Student: A target tryptophan sits on a strand that pairs with our minibinder. The target is Required for respiratory growth protein 7, mitochondrial, from Mycosphaerellales: MAMPDQVDQTCIYYDKYHAAVKREAEENHRAPRVALLQSSLNHHDLASFLEHASRTKLKTTTSVYKGTHYEYTAAEALKTYNFDLRRIGRSNDLGIDLLGIWRLPQEPRELKVLIQCKMSKPSPSMVRELEGAYVGAPAGWRGNDVMGMLISVHPTTAGVRESMQRSRLPLCFAQITATGEVLQFLWNSAAKETRLTGMSATTIYDAAGAKFGDNNDAN

The binder starts as: MKLRAKKLIQFDFNEDGSPWLYAYFKGQEIEVSEVEEVDENKLKLRFKLLDKEVTAYVKKEDVE

Modelled complex:
Amino acid sequence: MAMPDQVDQTCIYYDKYHAAVKREAEENHRAPRVALLQSSLNHHDLASFLEHASRTKLKTTTSVYKGTHYEYTAAEALKTYNFDLRRIGRSNDLGIDLLGIWRLPQEPRELKVLIQCKMSKPSPSMVRELEGAYVGAPAGWRGNDVMGMLISVHPTTAGVRESMQRSRLPLCFAQITATGEVLQFLWNSAAKETRLTGMSATTIYDAAGAKFGDNNDAN
Amino acid sequence: MKLRAKKLIQFDFNEDGSPWLYAYFKGQEIEVSEVEEVDENKLKLRFKLLDKEVTAYVKKEDVE
């Protein structure tokens, strides 16, 4: 029973339940009787959310409806890019909307991601909010394999990028439309240097043909 | 003109002295203004990245 931190229950709960399900299945491999614990009794993806909303006649104009819909839309959109995400209920105000695993394309490794979703225009204050959520993340989600992510319906701005670059935390920005189209993906310097080390990147040149970036091979 | 990424392509660019990675995932399109074959395996692309005109060299096999 000695859980180390009650504010971290959602992520510990998630990891603990997956481990328990695996252990119980291994003990009862011929007739598994493991009750799978759901993160939400009413919905867990876009389709089940829409069914729930229709059945309970939720107003589609509320910020709660729109926010929940967008979070599931973003999770589904990112699934095609090797993300495996779950929406977090708001039972303990962790400031995290989605969390899960990003299995890096063309690489035999994965990263943990902590995600905030915003339907409004992104702002520098949202970057600070994401930093707070990252630092306050549950146990097991504070290691050297974790990245924070801000998702918005709107494109990034110079102010947001400036705020992200000032951060020492590994952060990503993504633009995902309300219909699930991914338009922008950017990683800040900390993410590039500490999480995406060893992944190949293509050098960009300016209009005059000079190299952009600090990684210039003098040869 | 549009080229579609056949795999994750990351562009390493600098903005005001700060390096970034800008990614195109498999299936996403890059809106290019110029495409030039520079050898049998590489294309030279001219496009805009966050309102800056840039040039990049990509493998032919990585786009379509």

Tutor: That is Trp187. The binder has 64 residues, so every higher number belongs to the target. All structures and binding effects here are computed, not measured.

Student: Leu8 touches Pro105, Phe25 touches Tyr81, Trp102 and Phe185, and Tyr57 touches Tyr205. Any binding benefit from Leu8→Gln, Phe25→Tyr and Tyr57→Phe?

Tutor: None; they are a large predicted liability. No reliable pose emerges, so contacts cannot explain it, though added polarity may suit those greasy patches poorly.

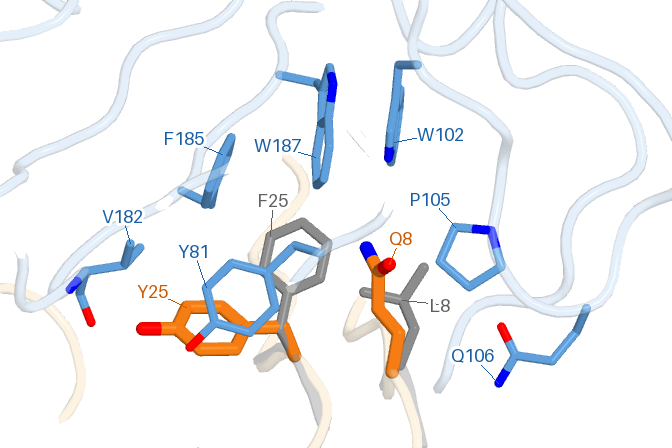
Phe25→Tyr and Leu8→Gln are overlaid on the parent's pose near Tyr81, Pro105 and Phe185, with old side chains gray, new ones orange and target residues blue. Dashes in these pictures mark polar contacts in a single prediction; a bond that most other predictions lack is treated as absent in the text.

Student: Leu21 lies against Trp187, Lys192 and Leu196, while Arg46 grazes Ala207. How does binding shift with Leu21→Met, Arg46→Gln and, again, Phe25→Tyr?

Tutor: Sharply downward in the prediction, with no dependable pose. The repeated Phe25→Tyr is a suspect, but is not isolated.

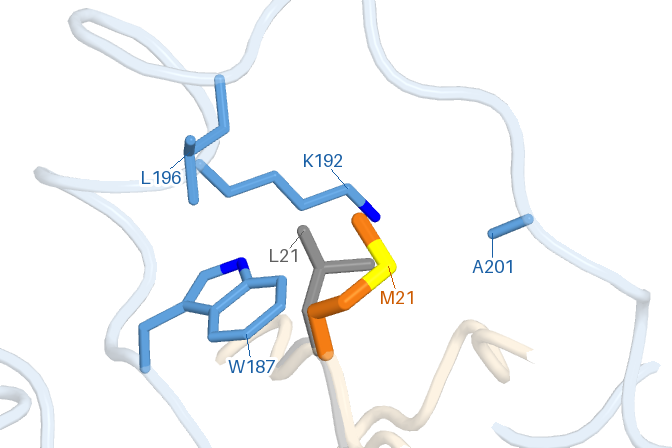
Leu21→Met appears beside target Trp187, Lys192 and Leu196.

Student: Phe11 rests on Thr202 and Ile204; Glu53 brushes Asp206 and Ala207. What if the binder takes on Phe11→Trp and Glu53→Gln?

Tutor: Predicted binding weakens greatly, and the placement is uncertain. Tryptophan may be too bulky there.

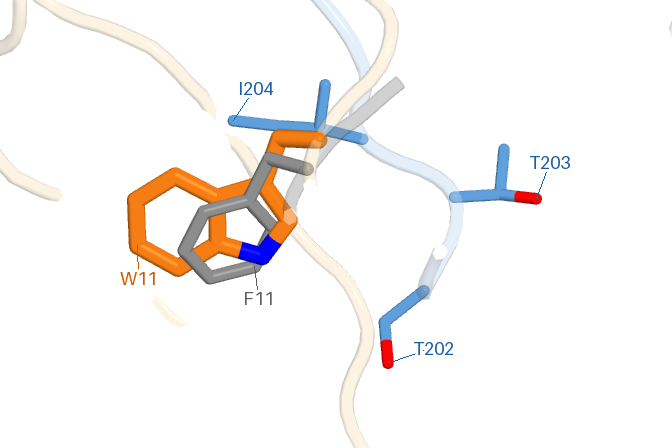
Phe11→Trp appears with target Thr202, Thr203 and Ile204.

Student: Asp12, on the binder's second strand, forms a salt bridge with Lys192 and pairs backbones with Thr202. Any benefit from Asp12→Glu?

Tutor: Yes, a predicted benefit, and this mutant becomes the parent. Glu12 keeps both interactions, leans on Lys192 and adds a backbone hydrogen bond with Ile204. Its extra reach probably lets the strand settle better.

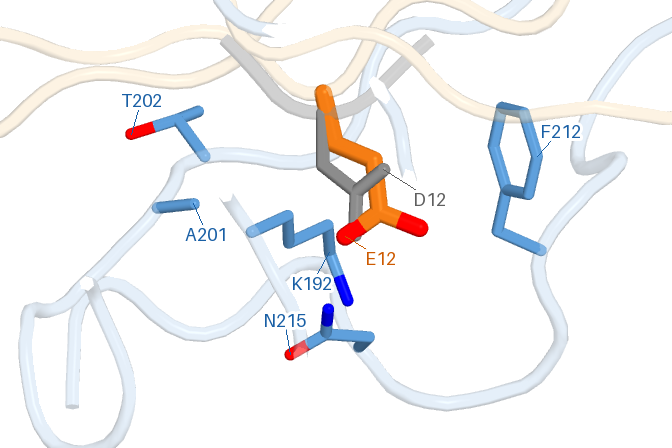
Asp12→Glu appears near target Lys192 and Thr202.

Student: Trp20 spans Arg161, Met164, Gln165 and Leu186 through Asn188; Phe25 meets Tyr81 and Phe185. How does binding move with Trp20→His and Phe25→Trp?

Tutor: Far downward, as modelled, without a credible pose. Lost hydrophobic surface at 20 or crowding at 25 could be responsible.

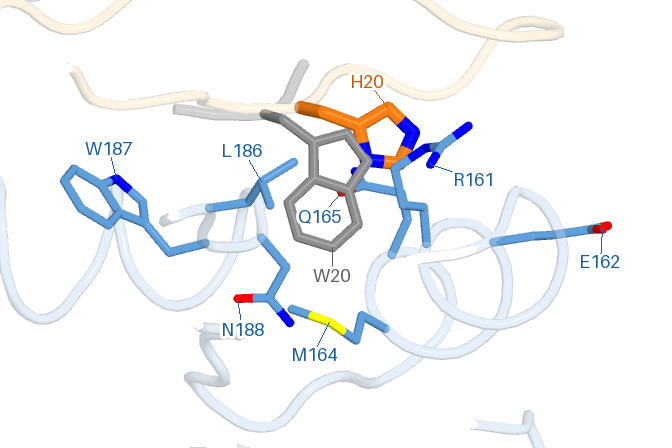
Trp20→His appears among target Arg161, Gln165 and Trp187.

Student: Pro19 touches Lys192 and its backbone bonds to Gln165 and Ser189; Leu50 meets Arg161, and Glu53 skims Asp206. What would Pro19→Arg, Leu50→Gln and Glu53→Arg do?

Tutor: Binding is expected to weaken greatly. No trustworthy complex results, so repulsion from the target's basic residues is only a guess.

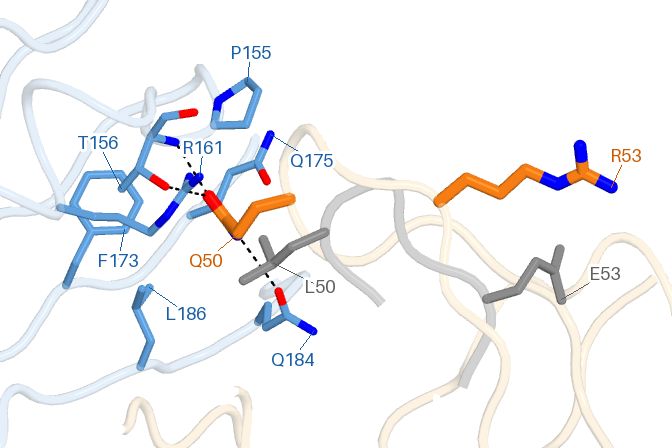
Leu50→Gln and Glu53→Arg appear with target Thr156, Arg161 and Leu186.

Student: Glu12 pairs with Lys192, Asn14 touches Phe212, and Lys26 grazes Tyr81. Any benefit from Glu12→Arg, Asn14→Asp and Lys26→Glu?

Tutor: None; the predicted loss is large. Arg12 keeps only the Thr202 backbone bond, and Asp14 has no lasting contact. Arginine beside Lys192 plausibly turns attraction into repulsion.

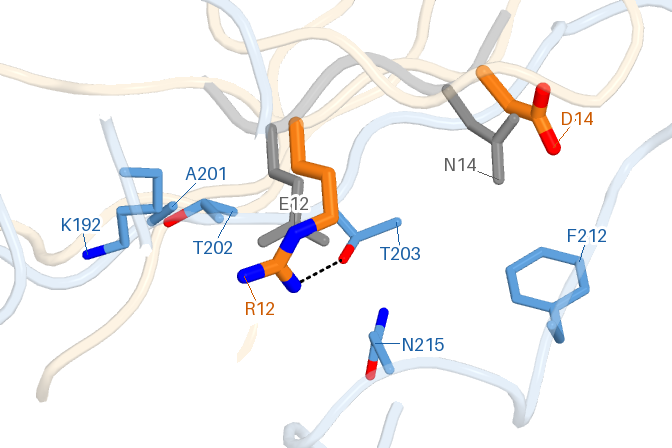
Glu12→Arg and Asn14→Asp appear near target Lys192 and Phe212.

Student: Phe11 covers Thr202 and Ile204, Phe25 meets Tyr81 and Phe185, and Tyr57 meets Tyr205. How does binding shift with Phe11→Lys, Phe25→Leu and Tyr57→His?

Tutor: Steeply downward, by prediction, with no settled pose. Replacing these rings together probably sacrifices too much packing.

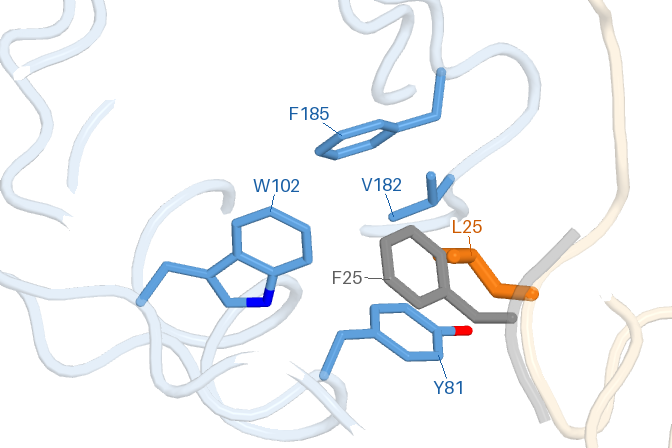
Phe25→Leu is overlaid on the parent's pose near target Tyr81, Trp102 and Phe185.

Student: Glu12 and Pro19 both touch Lys192. What if they undergo Glu12→Lys and Pro19→Ile?

Tutor: Modelled binding weakens. Ile19 preserves proline's contacts, whereas Lys12 picks up Ala201 but loses Lys192 and the Ile204 bond, making the charge reversal the likelier cause.

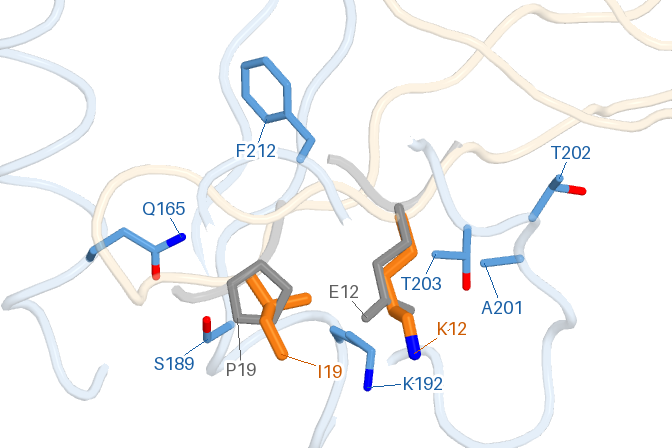
Glu12→Lys and Pro19→Ile appear with target Gln165, Lys192 and Thr202.

Student: Ala23, on the third strand, touches Phe185 and pairs with its backbone. Any benefit from Ala23→Leu?

Tutor: None; it is a predicted liability. Leu23 keeps those contacts and reaches Trp187, so contacts alone don't explain it. Perhaps the space favors something small.

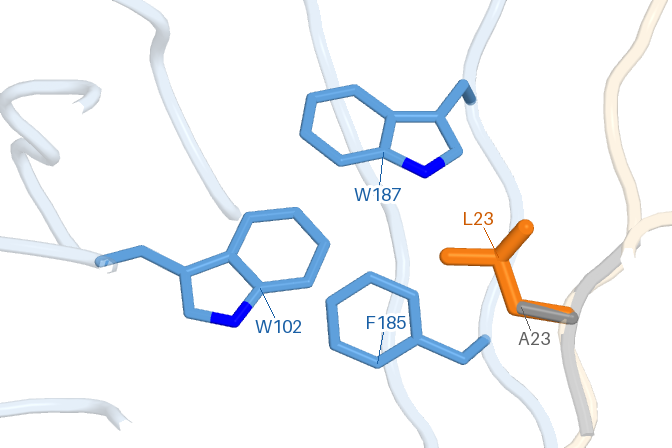
Ala23→Leu appears beside target Trp102, Phe185 and Trp187.

Student: Lys42 skims Asp217, Glu53 skims Asp206, and Lys59 has no regular target partner. Does binding shift with Lys42→Arg, Glu53→His and Lys59→Arg?

Tutor: Not appreciably in the prediction, so the parent stays. Neither arginine engages steadily and His53 only brushes Tyr205 through Ala207, suggesting these positions are peripheral.

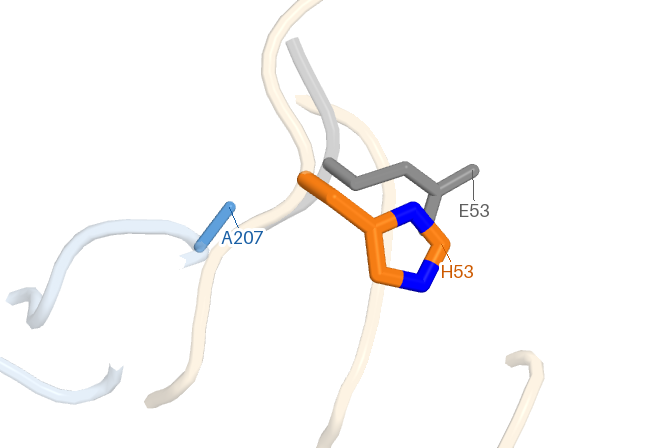
Glu53→His appears near target Ala207.

Student: Glu12 holds Lys192, and Val54 rests on Ile204. What would Glu12→Tyr and Val54→Ala do?

Tutor: Computed binding weakens greatly. Tyr12 keeps the backbone bonds and touches Lys192, Phe212 and Gly213, but cannot form a salt bridge. Ala54 still meets Ile204, with less bulk. Either substitution could be responsible.

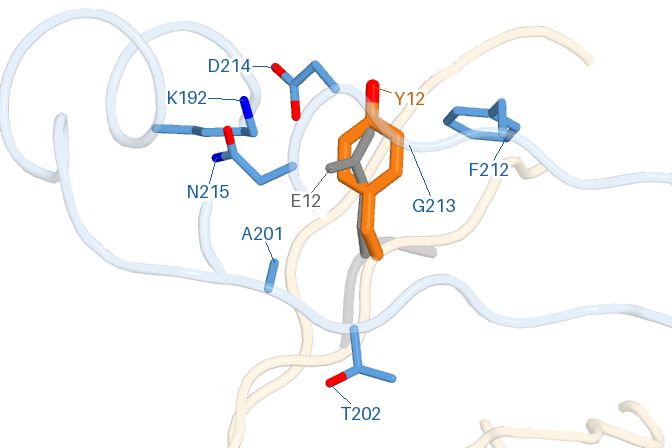
Glu12→Tyr appears with target Lys192, Phe212 and Gly213.

Student: Asn14 touches Phe212; Leu21 touches Trp187, Lys192 and Leu196. Any benefit from Asn14→Met and Leu21→Tyr?

Tutor: Yes, a predicted benefit, and both carry forward. Met14 adds Asp214, while Tyr21 trades Leu196 for Ala201. Better packing around the target's aromatic rings may explain it, though neither substitution is isolated. Glu12 loses its salt bridge, so that bridge appears dispensable here.

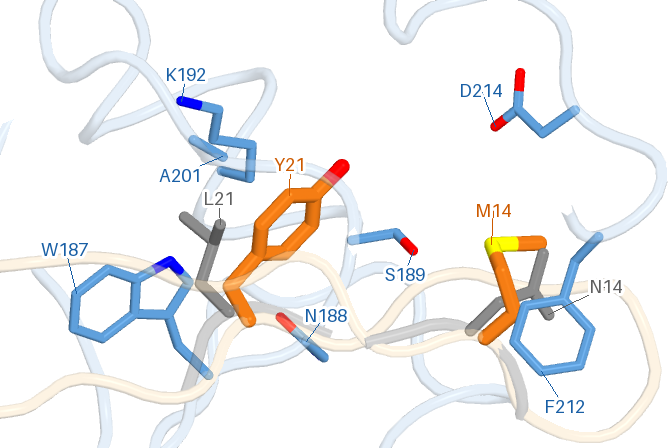
Leu21→Tyr and Asn14→Met appear with target Trp187, Lys192 and Phe212.

Student: Leu8 now meets Pro105, Gln106 and Met199; Gln10 hydrogen-bonds to Trp187, Met199, Ser200 and Thr202; Trp20 bridges the Arg161 helix and Trp187 strand. How does binding shift with Leu8→Met, Gln10→Pro and Trp20→Met?

Tutor: Upward, as predicted, giving a new parent. Met8 nestles among Trp102, Pro105, Phe185, Trp187 and Met199. Pro10 retains the Thr202 bond and touches Trp187 and Ala201. Met20 keeps just Arg161, Gln165 and Asn188, while Phe13 gains Arg161 and Leu186. Flexible Met8 may fill its hydrophobic pocket better, but the credit belongs to the set.

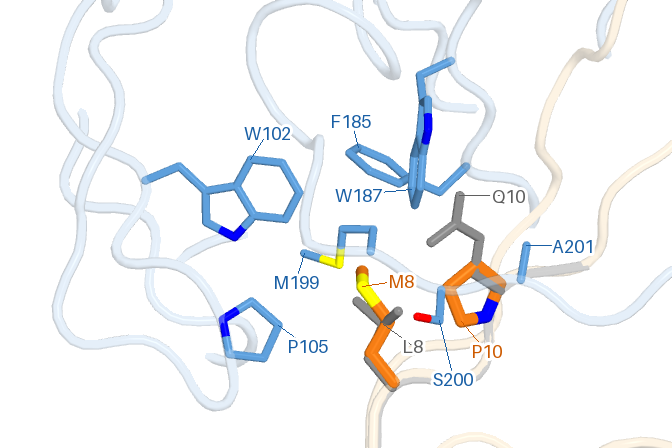
Gln10→Pro and Leu8→Met appear among target Trp102, Trp187 and Met199.

Student: Lys7, in a loop, leans on Gln106. What would Lys7→Leu do?

Tutor: Predicted binding stays about level, and the parent is kept. Leu7 also touches Gln106, so the charge seems unimportant.

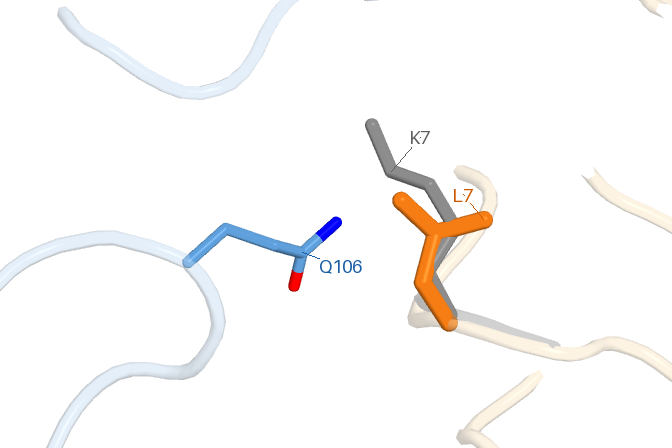
Lys7→Leu appears beside target Gln106.

Student: Phe13 touches Arg161 and Leu186, and shares Ile204 and Phe212 with Val54. Any benefit from Phe13→Leu and Val54→Met?

Tutor: None; the pair is a predicted liability. Each retains only Ile204. Leucine probably cannot span what the ring does, though Met54 may contribute.

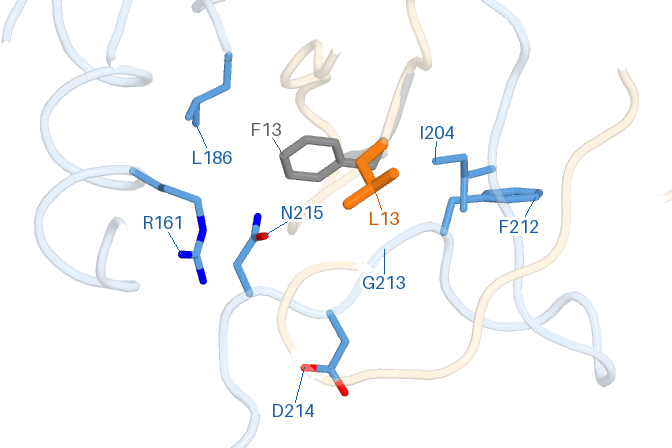
Phe13→Leu appears among target Arg161, Leu186, Ile204 and Phe212.

Student: Asp16 touches Gln165 and forms a salt bridge with Arg166, close to like-charged Glu162. Phe25 meets Tyr81, Val182 and Phe185; Leu49 meets Ile204. How does binding shift with Asp16→Phe, Phe25→Tyr and Leu49→Glu?

Tutor: Far downward, as computed. Phe16 lies along the helix from Ala158 to Gln165 but forfeits the bridge, Tyr25 loses Val182, and Glu49 leaves Ile204. Those losses together may outweigh the new packing.

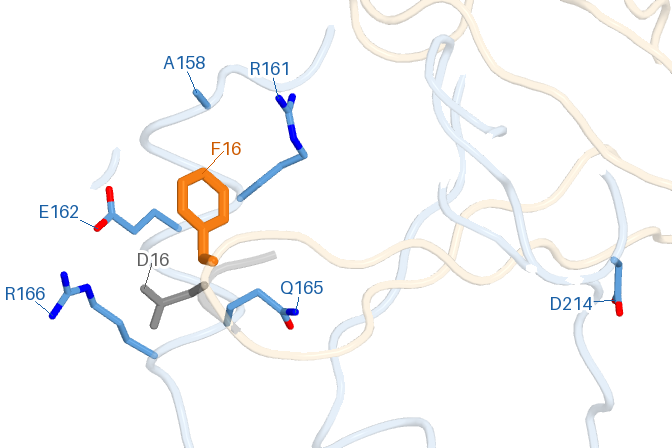
Asp16→Phe appears with target Glu162, Gln165 and Arg166.

Student: Which design comes out best?

Tutor: The one carrying Leu8→Met, Gln10→Pro, Asp12→Glu, Asn14→Met, Trp20→Met and Leu21→Tyr, confidently modelled and predicted to bind far better than the start: MKLRAKKMIPFEFMEDGSPMYYAYFKGQEIEVSEVEEVDENKLKLRFKLLDKEVTAYVKKEDVE

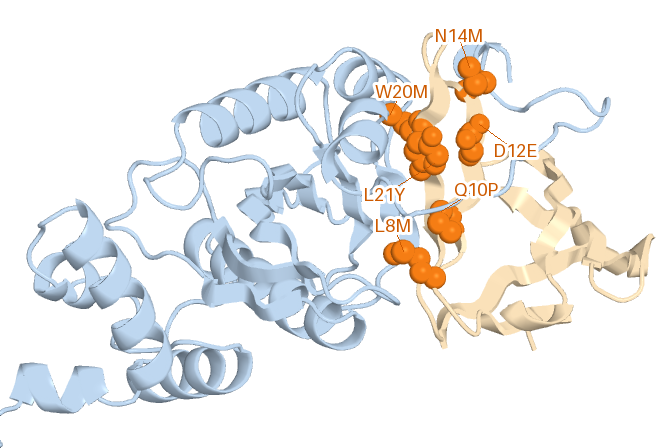
The final complex shows the target in pale blue and the binder in pale orange, with changed side chains as orange spheres.

Student: What does this target want from a binder?

Tutor: The predictions favor backbone pairing along its strands: binder positions 10 and 12 with Thr202 and Ile204, 21 and 23 with Trp187 and Phe185, and 55 with Tyr205. Over that they favor hydrophobic packing, with Met8, Pro10 and Tyr21 around Trp187, and Phe11, Phe13, Leu49 and Val54 around Ile204. Methionine also suits 14 and 20.

Single substitutions support glutamate over aspartate at 12 and alanine over leucine at 23. Combined mutants argue, less firmly, for keeping Phe25 and the Asp16 salt bridge, and for avoiding positive charge at 12 or polar replacements in the hydrophobic patches.